Q: The target is a yeast dynein light chain, from Saccharomycetales. Its site combines a helix carrying acidic and hydrophobic side chains with strands rich in aromatics. How can a nanobody cover the oily surfaces while satisfying the polar groups beside them?

The target sequence: MSTDMQEVVFNLTEKALQSYKKNAELSAYLKKEMDKQYGTTWHCIVGKNFGSFVSHEAGNFIYFYIGDRAFQLFKTS

The starting nanobody: QVQLQESGGGLVQAGGSLRLSCAASGSFYSSIYVGWYRQAPGKEREFVAGIFRTGRTTYADSVKGRFTISRDNDTVYLQMNSLKPEDTAVYYCAALDPAGLPGRPLEPYWGQGTQVTVSS

The two are predicted to dock like this:
């Protein structure tokens, strides 16, 4: 993921955490904002502990922690 | 590559205060989020406090009102007041930088840890 796109993701994540407490709301907000800014189709998973195995478009994947929560975003087709 | 070093740990009586520091080998200018975590023997590492590059802070409920995180360009601080024996742990700082390989998780940089011991 490009440095510019990472910056957008991190700013959206900080904003989401000010507005929402539930993981489902956080994931929905982030997915919708990424679809809007970068085109469909984005997916978002938010949680404390999870395993995942996904396919994604090259360069359109990020996985990081803020606090005790992990955020995973990636784009398909 | 960022290297982190914690300092300021030690032994303190309950009700006392300590100030932890986390120094980066470069600067924290590029770090989007810096967090303090702690691990007591036989327990999982837990979140304590974090600070965004914007200056916005987050706290675990167990330390809210007692601990204060702050930062400058080179150092992140954790002011710990009203310490309790339950706060005894190794404290780690971790920095999340916008640097990663395609298709890999963005891993934080961790420090080596500093021991905090609170006696009753």
């Amino acid at each position: 993921m490009s440095t510019d796109m990472q910056e957008v993701v991190f700013n959206l994540t900080e904003k989401a955490l000010q507005s929402y407490k539930k993981n489902a709301e956080l994931s929905a907000y982030l997915k919708k904002e990424m679809d809007k800014q970068y085109g469909t189709t984005w997916h978002c998973i938010v949680g404390k502990n999870f395993g995942s195995f996904v396919s994604h478009e090259a360069g359109n994947f990020i996985y990081f922690y803020i606090g005790d929560r992990a955020f995973q975003l990636f784009k398909t087709s | 590559q960022v290297q982190l070093q914690e300092s300021g740990g030690g032994l303190v009586q309950a009700g006392g205060s300590l100030r932890l520091s986390c120094a980066a080998s470069g600067s924290f200018y590029s770090s989007i989020y810096v967090g303090w975590y702690r691990q007591a023997p036989g327990k999982e590492r837990e979140f304590v406090a974090g600070i965004f590059r914007t200056g916005r802070t987050t706290y675990a409920d167990s330390v809210k009102g007692r601990f204060t995180i702050s930062r400058d360009n080179d150092t992140v601080y954790l002011q710990m007041n009203s310490l309790k024996p339950e706060d005894t742990a190794v404290y780690y700082c971790a920095a999340l930088d916008p640097a990663g390989l395609p298709g890999r998780p963005l891993e934080p940089y961790w420090g080596q840890g500093t021991q905090v011991t609170v006696s009753s």

A: It needs both close fit and hydrogen bonds. Every structure and outcome here is a model's prediction, untested by experiment. Numbering is sequential along each chain, not by an antibody scheme.

At the start, the binder's CDR1 loop meets target Phe10, Ile66 and Gly67, with framework Tyr37 and Phe47 also at Gly67. CDR2 faces the helix around Glu7, Glu14 and Gln18, and CDR3 lies against Phe10, Tyr63 and Phe64. Each trial is compared with the baseline, the best design so far.

Q: The first mutation is Leu106 to Phe, in CDR3. The leucine touches target Phe10 and Phe64, and its backbone hydrogen-bonds to that of Tyr63. What does a ring do?

A: The ranking is about unchanged, so leucine stays. Phe106 trades those interactions for contact with target Tyr63, while binder Leu96 reaches Phe10, perhaps compensating.

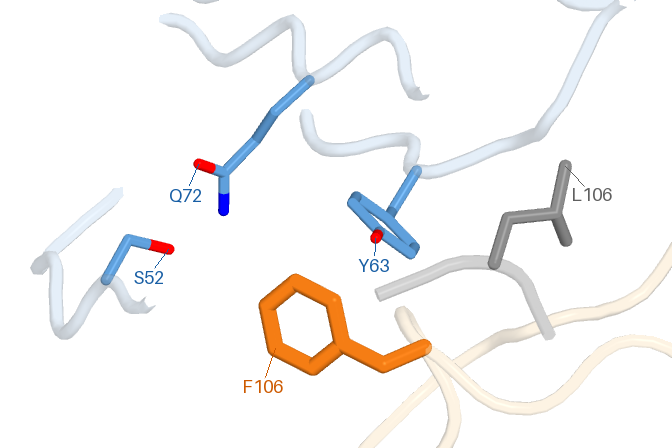
Leu106 to Phe near target Ser52, Tyr63 and Gln72, with the old side chain overlaid in gray, the new one orange and target residues blue. Each close-up shows one of several predicted models, with close polar atoms joined by dashes; the text follows the consensus of the predictions, so the two can differ.

Q: And Leu106 to Ser, which is small and polar?

A: It also ranks about level and is not kept. Serine only grazes target Tyr63, and binder Pro105 and Arg56 lose packing against Tyr63 and Glu14, respectively. Binder Leu96 again picks up Phe10, which may cushion the loss.

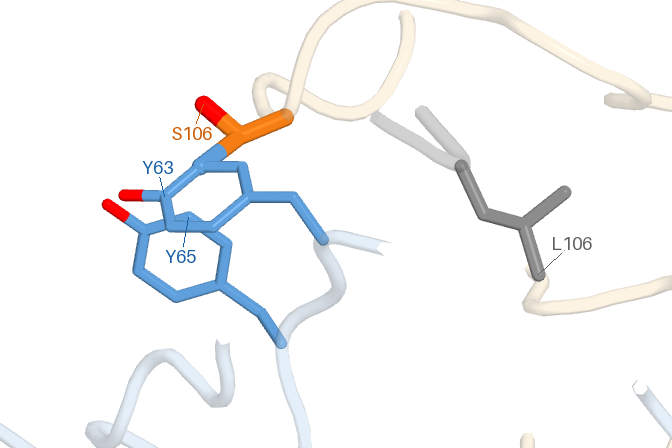
Leu106 to Ser, overlaid on the new pose beside target Tyr63 and Tyr65.

Q: In CDR1, Tyr33 lies against target Ile66 and Gly67 and hydrogen-bonds to the Gly67 backbone. What about Tyr33 to His?

A: Predicted binding is much the same, and tyrosine remains. Histidine keeps Ile66 but loses Gly67. New contacts from binder Leu96 to target Ile66 and binder Pro108 to target Tyr65 may offset that.

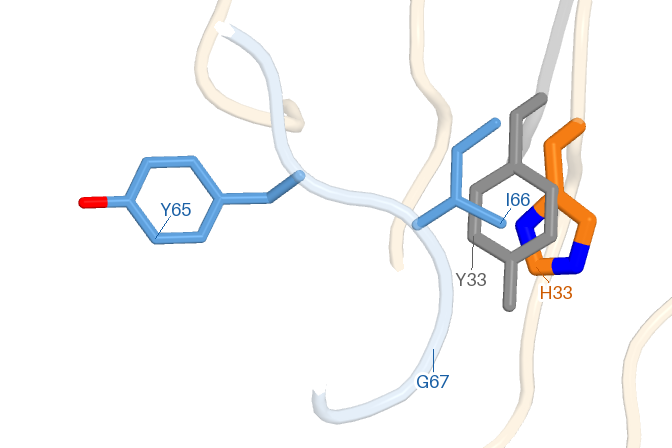
Tyr33 to His beside target Tyr65, Ile66 and Gly67.

Q: Next come Phe52 to Leu in CDR2, with Leu96 to Ser and Arg104 to Ala in CDR3. Phe52 touches target Glu14 and Ile66, Leu96 touches Phe64, and Arg104 brushes Phe61. What follows?

A: The design ranks lower and is dropped. It has no reliable placement on the target, so new contacts cannot be described. Lost hydrophobic surface is a plausible cause, but no single mutation can be blamed.

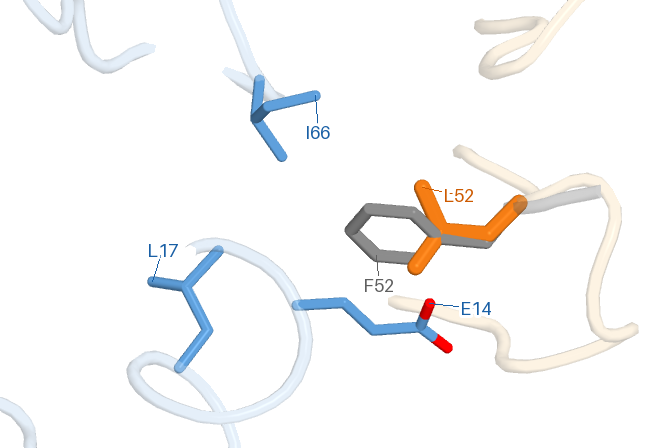
Phe52 to Leu, laid onto the earlier pose near target Glu14, Leu17 and Ile66.

Q: What about Arg104 to Glu alone, reversing the charge at that glancing contact with target Phe61?

A: This is a better predicted binder and becomes the baseline. Glu104 settles against Phe61. Binder Leu96 gains target Phe10, while Leu106 loses Phe10 and Phe64. The shorter side chain may fit more easily; no salt bridge appears that would credit the charge.

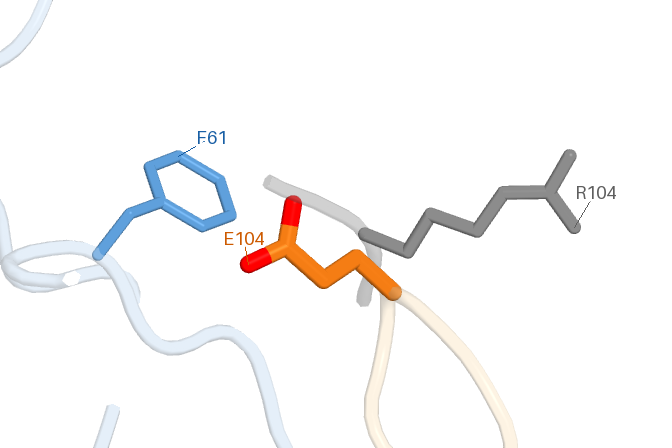
Arg104 to Glu next to target Phe61.

Q: Binder Leu96 now touches target Phe10 and Phe64. How does Leu96 to Ile fare?

A: It ranks far lower, so leucine stays. No dependable bound arrangement emerges. Isoleucine is the same size but branches nearer the backbone, suggesting that shape matters here beyond hydrophobicity.

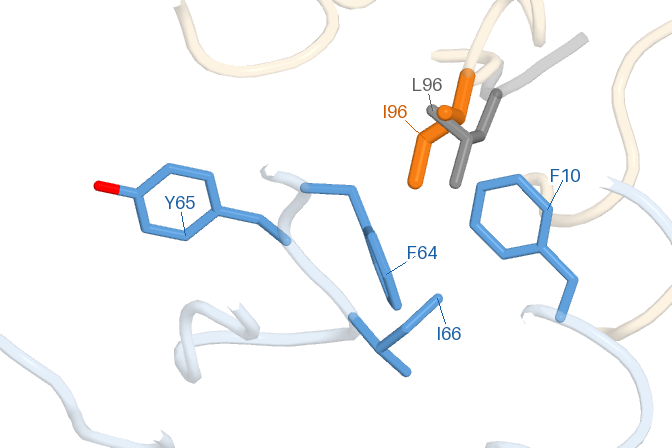
Leu96 to Ile with target Phe10, Phe64, Tyr65 and Ile66.

Q: Pro105 in CDR3 rests on target Tyr63. What happens with Pro105 to Tyr?

A: The modelled interface improves greatly, and Tyr105 joins the baseline. It contacts both target Phe61 and Tyr63. The backbones of binder Leu101, Gly103 and Glu104 gain hydrogen bonds to target Gln6, Met1 and Tyr63, respectively, though Leu96 loses Phe10. The ring probably suits this aromatic patch, and removing proline's constraint may let the loop align with the strand.

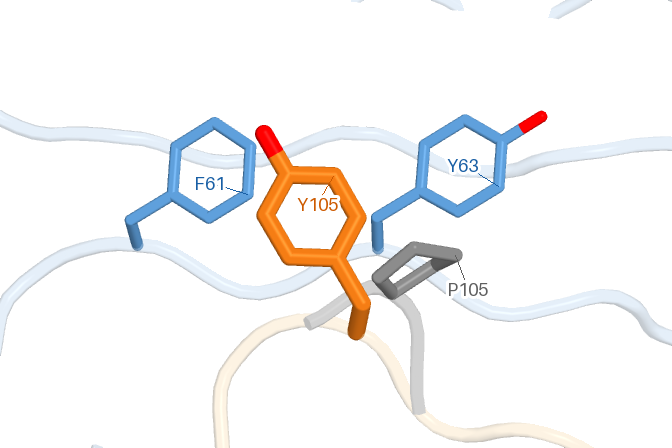
Pro105 to Tyr beside target Phe61 and Tyr63.

Q: What of Tyr33 to Thr, Leu96 to Phe and Gly103 to Leu together? Tyr33 meets target Ile66 and Gly67, Leu96 meets Phe64, and Gly103 bonds to the Met1 backbone.

A: The combination is predicted to bind far worse and is discarded. Its position on the target is uncertain. Crowding from the larger side chains or loss of the tyrosine could contribute, but their effects cannot be separated.

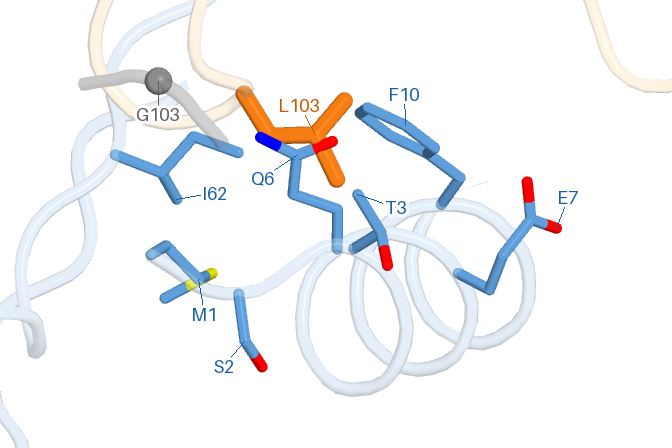
Gly103 to Leu, laid onto the earlier pose near target Met1, Gln6, Phe10 and Ile62.

Q: Thr54 in CDR2 touches target Glu14 and hydrogen-bonds to it. What does Thr54 to Ala do?

A: It gives a poorer predicted binder, so threonine stays. Alanine scarcely reaches Glu14, although binder Phe52 gains target Leu17. The likely cost is the hydroxyl, a hydrogen-bond donor for the carboxylate.

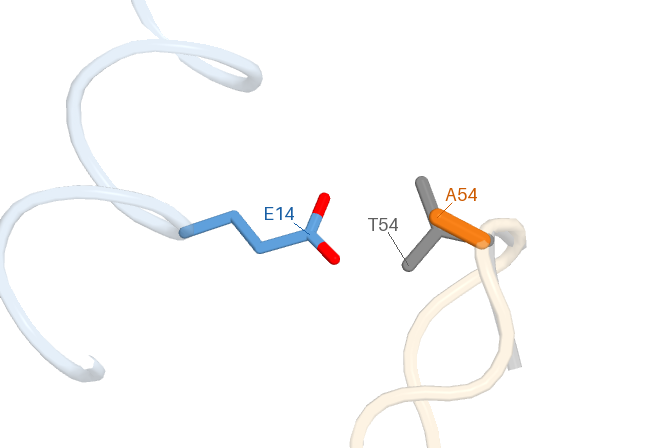
Thr54 to Ala next to target Glu14.

Q: Now take Tyr33 to Leu, Phe52 to Met and Tyr105 to Arg. On the target, Tyr33 covers Ile66 and Gly67, Phe52 covers Glu14 and Ile66, and Tyr105 covers Phe61 and Tyr63. How does that rank?

A: Far lower, and the baseline stands. Leu33 keeps only Ile66, Arg105 keeps only Tyr63, and Met52 trades Ile66 for Leu17. Binder Leu96 and Leu106 also leave target Phe64. Together, the rings seem to cover the strands better than their replacements.

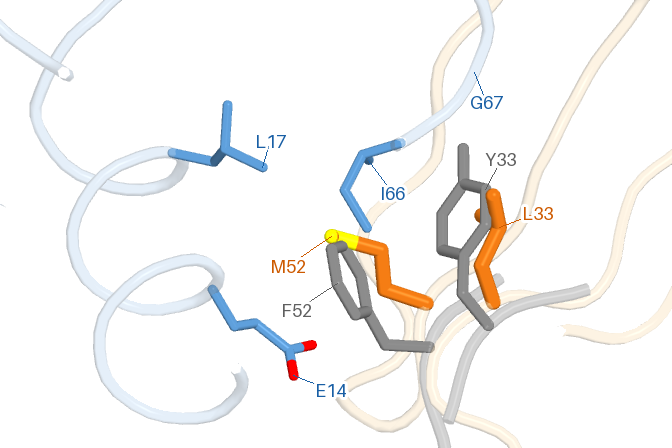
Phe52 to Met and Tyr33 to Leu with target Glu14, Leu17, Ile66 and Gly67.

Q: And Leu96 to Phe by itself, where the leucine touches target Phe64?

A: The modelled interface deteriorates sharply, and leucine is retained. Phe96 meets target Tyr65 instead, while binder Leu106 loses Phe64 and Leu101 loses its bond to Gln6. Binder Arg56 gains a salt bridge to Glu14 and a hydrogen bond to Gln18, without rescuing the design. As with isoleucine, the space seems to prefer leucine's shape.

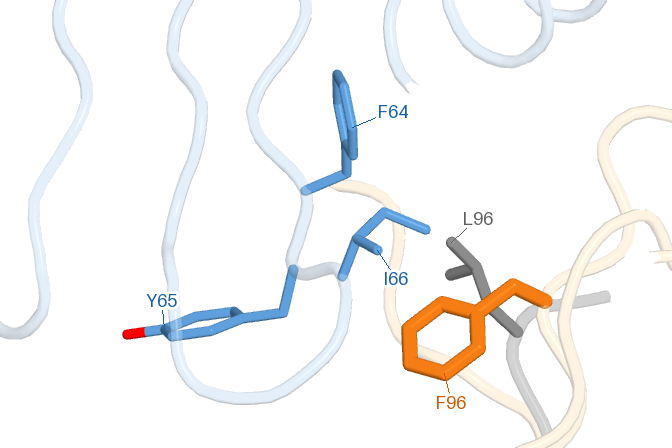
Leu96 to Phe near target Phe64, Tyr65 and Ile66.

Q: The next trial combines Arg53 to Trp, Gly100 to Asp and Leu106 to Ile. Arg53 in CDR2 forms a salt bridge with target Glu7, and Gly100 in CDR3 skims Thr3. Leu106 in this baseline touches Phe10, Ile62 and Phe64 and bonds to the Tyr63 backbone. What results?

A: A much poorer predicted binder, which is set aside. Trp53 lies against target Asn11 and Glu14 with no salt bridge, Asp100 still only skims Thr3, and Ile106 loses Phe64. The missing charge pair and thinner strand contact are both plausible causes.

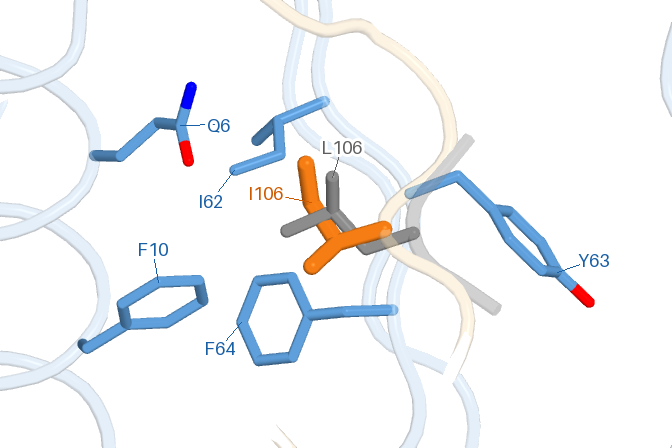
Leu106 to Ile among target Gln6, Phe10, Ile62, Tyr63 and Phe64.

Q: Binder Phe52 spans target Glu14 and Ile66. What about Phe52 to Ile?

A: Predicted binding is far worse, so phenylalanine remains. Ile52 touches target Leu17 instead. Binder Arg53 gains interactions with Asn11 and Glu14, but Thr54 loses its bond to Glu14, Arg56 leaves Gln18, and Leu106 leaves Phe64. The ring probably bridges helix and strand in a way the smaller, branched residue cannot.

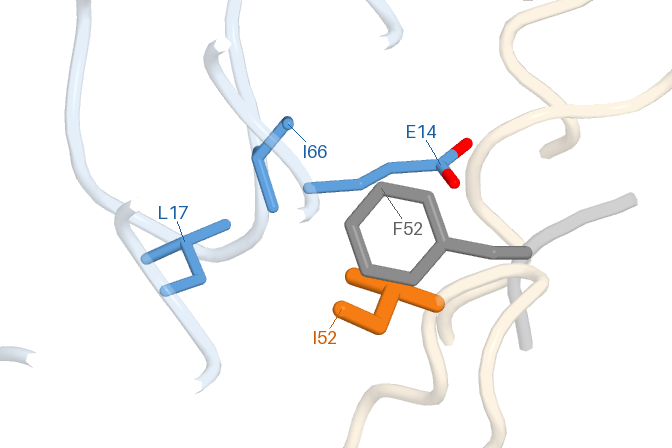
Phe52 to Ile near target Glu14, Leu17 and Ile66.

Q: How does Leu106 to Phe fare in this baseline, with the leucine against target Phe10, Ile62 and Phe64?

A: The ranking hardly moves, and leucine stays. Phe106 exchanges Phe10 for Gln6 while keeping Ile62, Phe64 and the backbone bond to Tyr63. Binder Leu96 gains target Ile66 and Pro108 gains Tyr65, so gains and losses may balance.

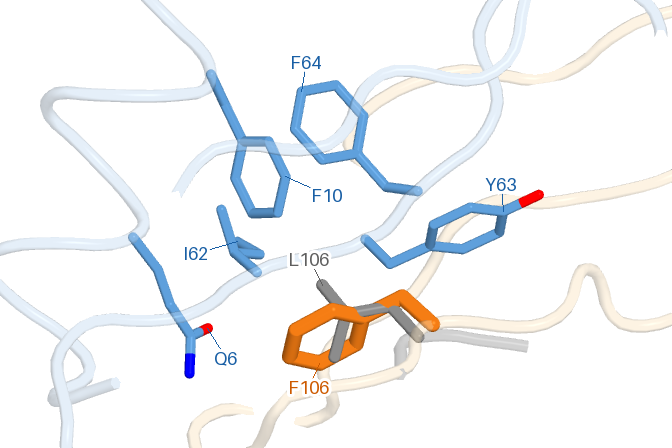
Leu106 to Phe among target Gln6, Phe10, Ile62, Tyr63 and Phe64.

Q: What about Ile32 to Val, Arg56 to Trp and Gly100 to Pro? Ile32 in CDR1 touches target Phe10, Arg56 in CDR2 touches Gln18, and Gly100 brushes Thr3.

A: The design ranks higher, and all three enter the baseline. Val32 keeps Phe10, Trp56 spreads over Glu14, Leu17 and Gln18, and Pro100 has no lasting contact. Binder Phe52 gains Leu17, Pro102 bonds to the Met1 backbone, and Ala99 replaces Leu101 as partner to Gln6. The broad indole may cover the helix better and proline may steady CDR3, but neither effect is isolated.

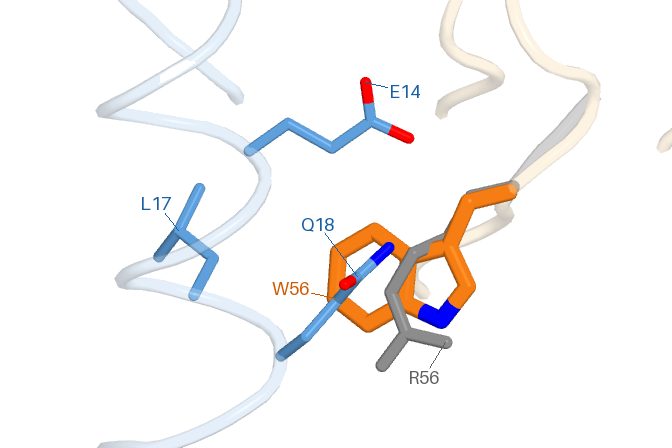
Arg56 to Trp beside target Glu14, Leu17 and Gln18.

Q: Binder Leu106 still meets target Phe10, Ile62 and Phe64 and bonds to Tyr63. What does Leu106 to Phe do now?

A: Here it is predicted to bind worse and is not kept. The ring retains those contacts and adds Gln6, but binder Phe52 loses target Leu17 and Pro102 loses its bond to Met1. Other contacts form too, so the cause is unclear. Perhaps this version of the loop accommodates bulk less easily.

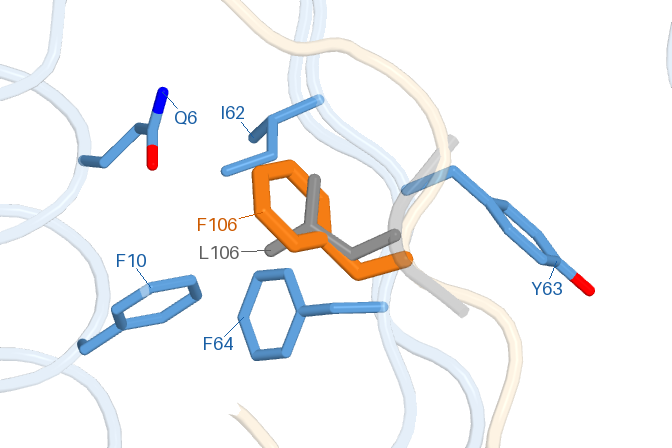
Leu106 to Phe with target Gln6, Phe10, Ile62, Tyr63 and Phe64.

Q: And Thr54 to Ser, where threonine touches and hydrogen-bonds to target Glu14?

A: It ranks about the same, leaving the baseline unchanged. Serine loses the packing but keeps the bond. Set beside the alanine result, this suggests that the hydroxyl matters more than the methyl group.

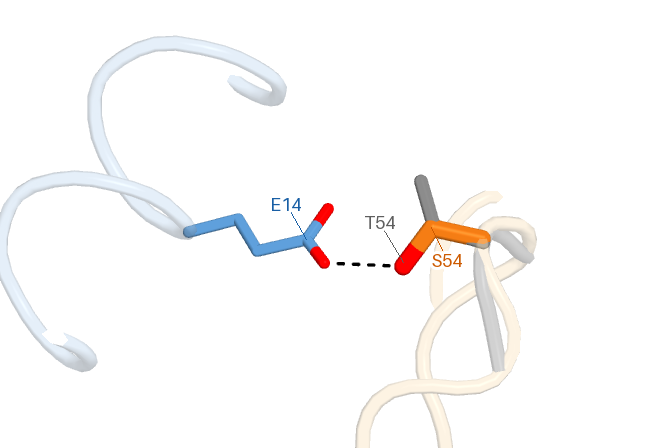
Thr54 to Ser next to target Glu14.

Q: Suppose Thr54 to Ser, at target Glu14, comes with Ala99 to Pro and Leu106 to Ser. The Ala99 backbone bonds to target Gln6, and Leu106 sits against Phe10, Ile62 and Phe64. What then?

A: The modelled interface deteriorates greatly, and none is kept. Ser54 holds its bond, Pro99 touches Gln6 without bonding, and Ser106 retains only the backbone bond to Tyr63. Binder Pro102 and Gly103 both release target Met1. Since Ser54 alone is neutral, the CDR3 mutations are the likelier cause.

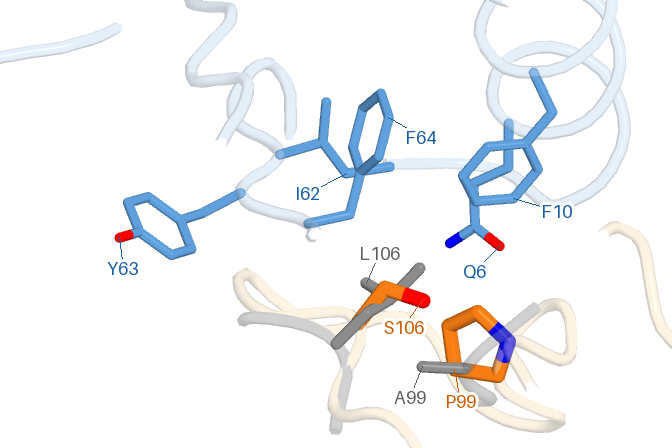
Leu106 to Ser and Ala99 to Pro near target Gln6, Phe10, Ile62, Tyr63 and Phe64.

Q: Consider Arg53 to Lys, Trp56 to Arg and Tyr105 to Phe. Arg53 pairs with target Glu7, Trp56 covers Glu14, Leu17 and Gln18, and Tyr105 touches Phe61 and Tyr63. How does this compare?

A: It ranks lower, so the baseline holds. Lys53 makes no stable contact, Arg56 and binder Phe52 both lack target Leu17, and Phe105 keeps both aromatic partners. That points tentatively to the CDR2 mutations.

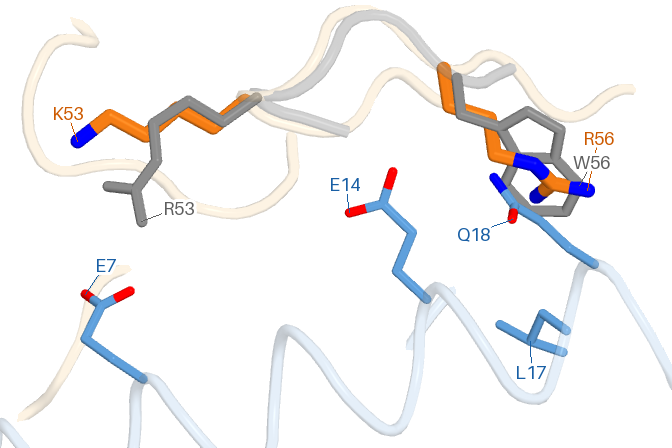
Trp56 to Arg and Arg53 to Lys near target Glu7, Glu14, Leu17 and Gln18.

Q: Which design is best overall?

A: The one carrying Ile32 to Val, Arg56 to Trp, Gly100 to Pro, Arg104 to Glu and Pro105 to Tyr. It ranks far higher than the start, and its interface is predicted with confidence.

Its sequence: QVQLQESGGGLVQAGGSLRLSCAASGSFYSSVYVGWYRQAPGKEREFVAGIFRTGWTTYADSVKGRFTISRDNDTVYLQMNSLKPEDTAVYYCAALDPAPLPGEYLEPYWGQGTQVTVSS

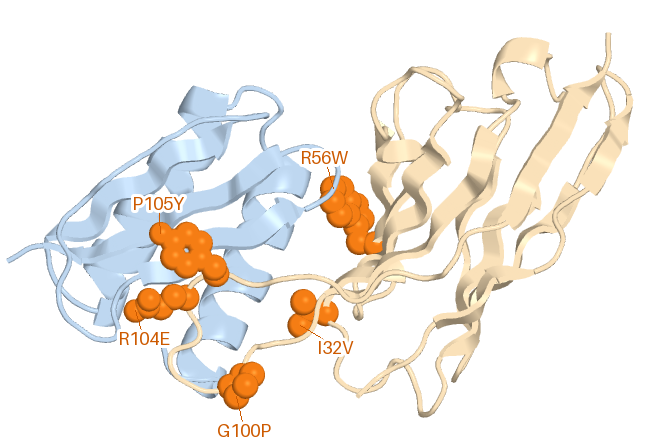
The final complex, with the target pale blue, the binder pale orange and side chains that differ from the start as orange spheres.

Q: So what does this target want from a binder?

A: Along the strands, the predictions favor an aromatic residue at binder position 105 against target Phe61 and Tyr63, with glutamate at 104 and leucine at 96 against Phe64. Position 106 is tolerant early on, but leucine is preferred in the final loop, whose backbone bonds to target Met1, Gln6 and Tyr63. Binder Tyr33, Tyr37 and Phe47 surround target Gly67, though histidine is tolerated at 33 in the starting design.

Along the helix, they favor binder Phe52 bridging to target Ile66 and a hydroxyl at 54 for Glu14. Arg53 facing Glu7 and Trp56 over Leu17 also look useful, on evidence from combined mutations only.

They argue against isoleucine or phenylalanine at 96, isoleucine at 52 and alanine at 54. At 52 and 96 especially, being hydrophobic appears insufficient: the side chain also needs the shape that fits.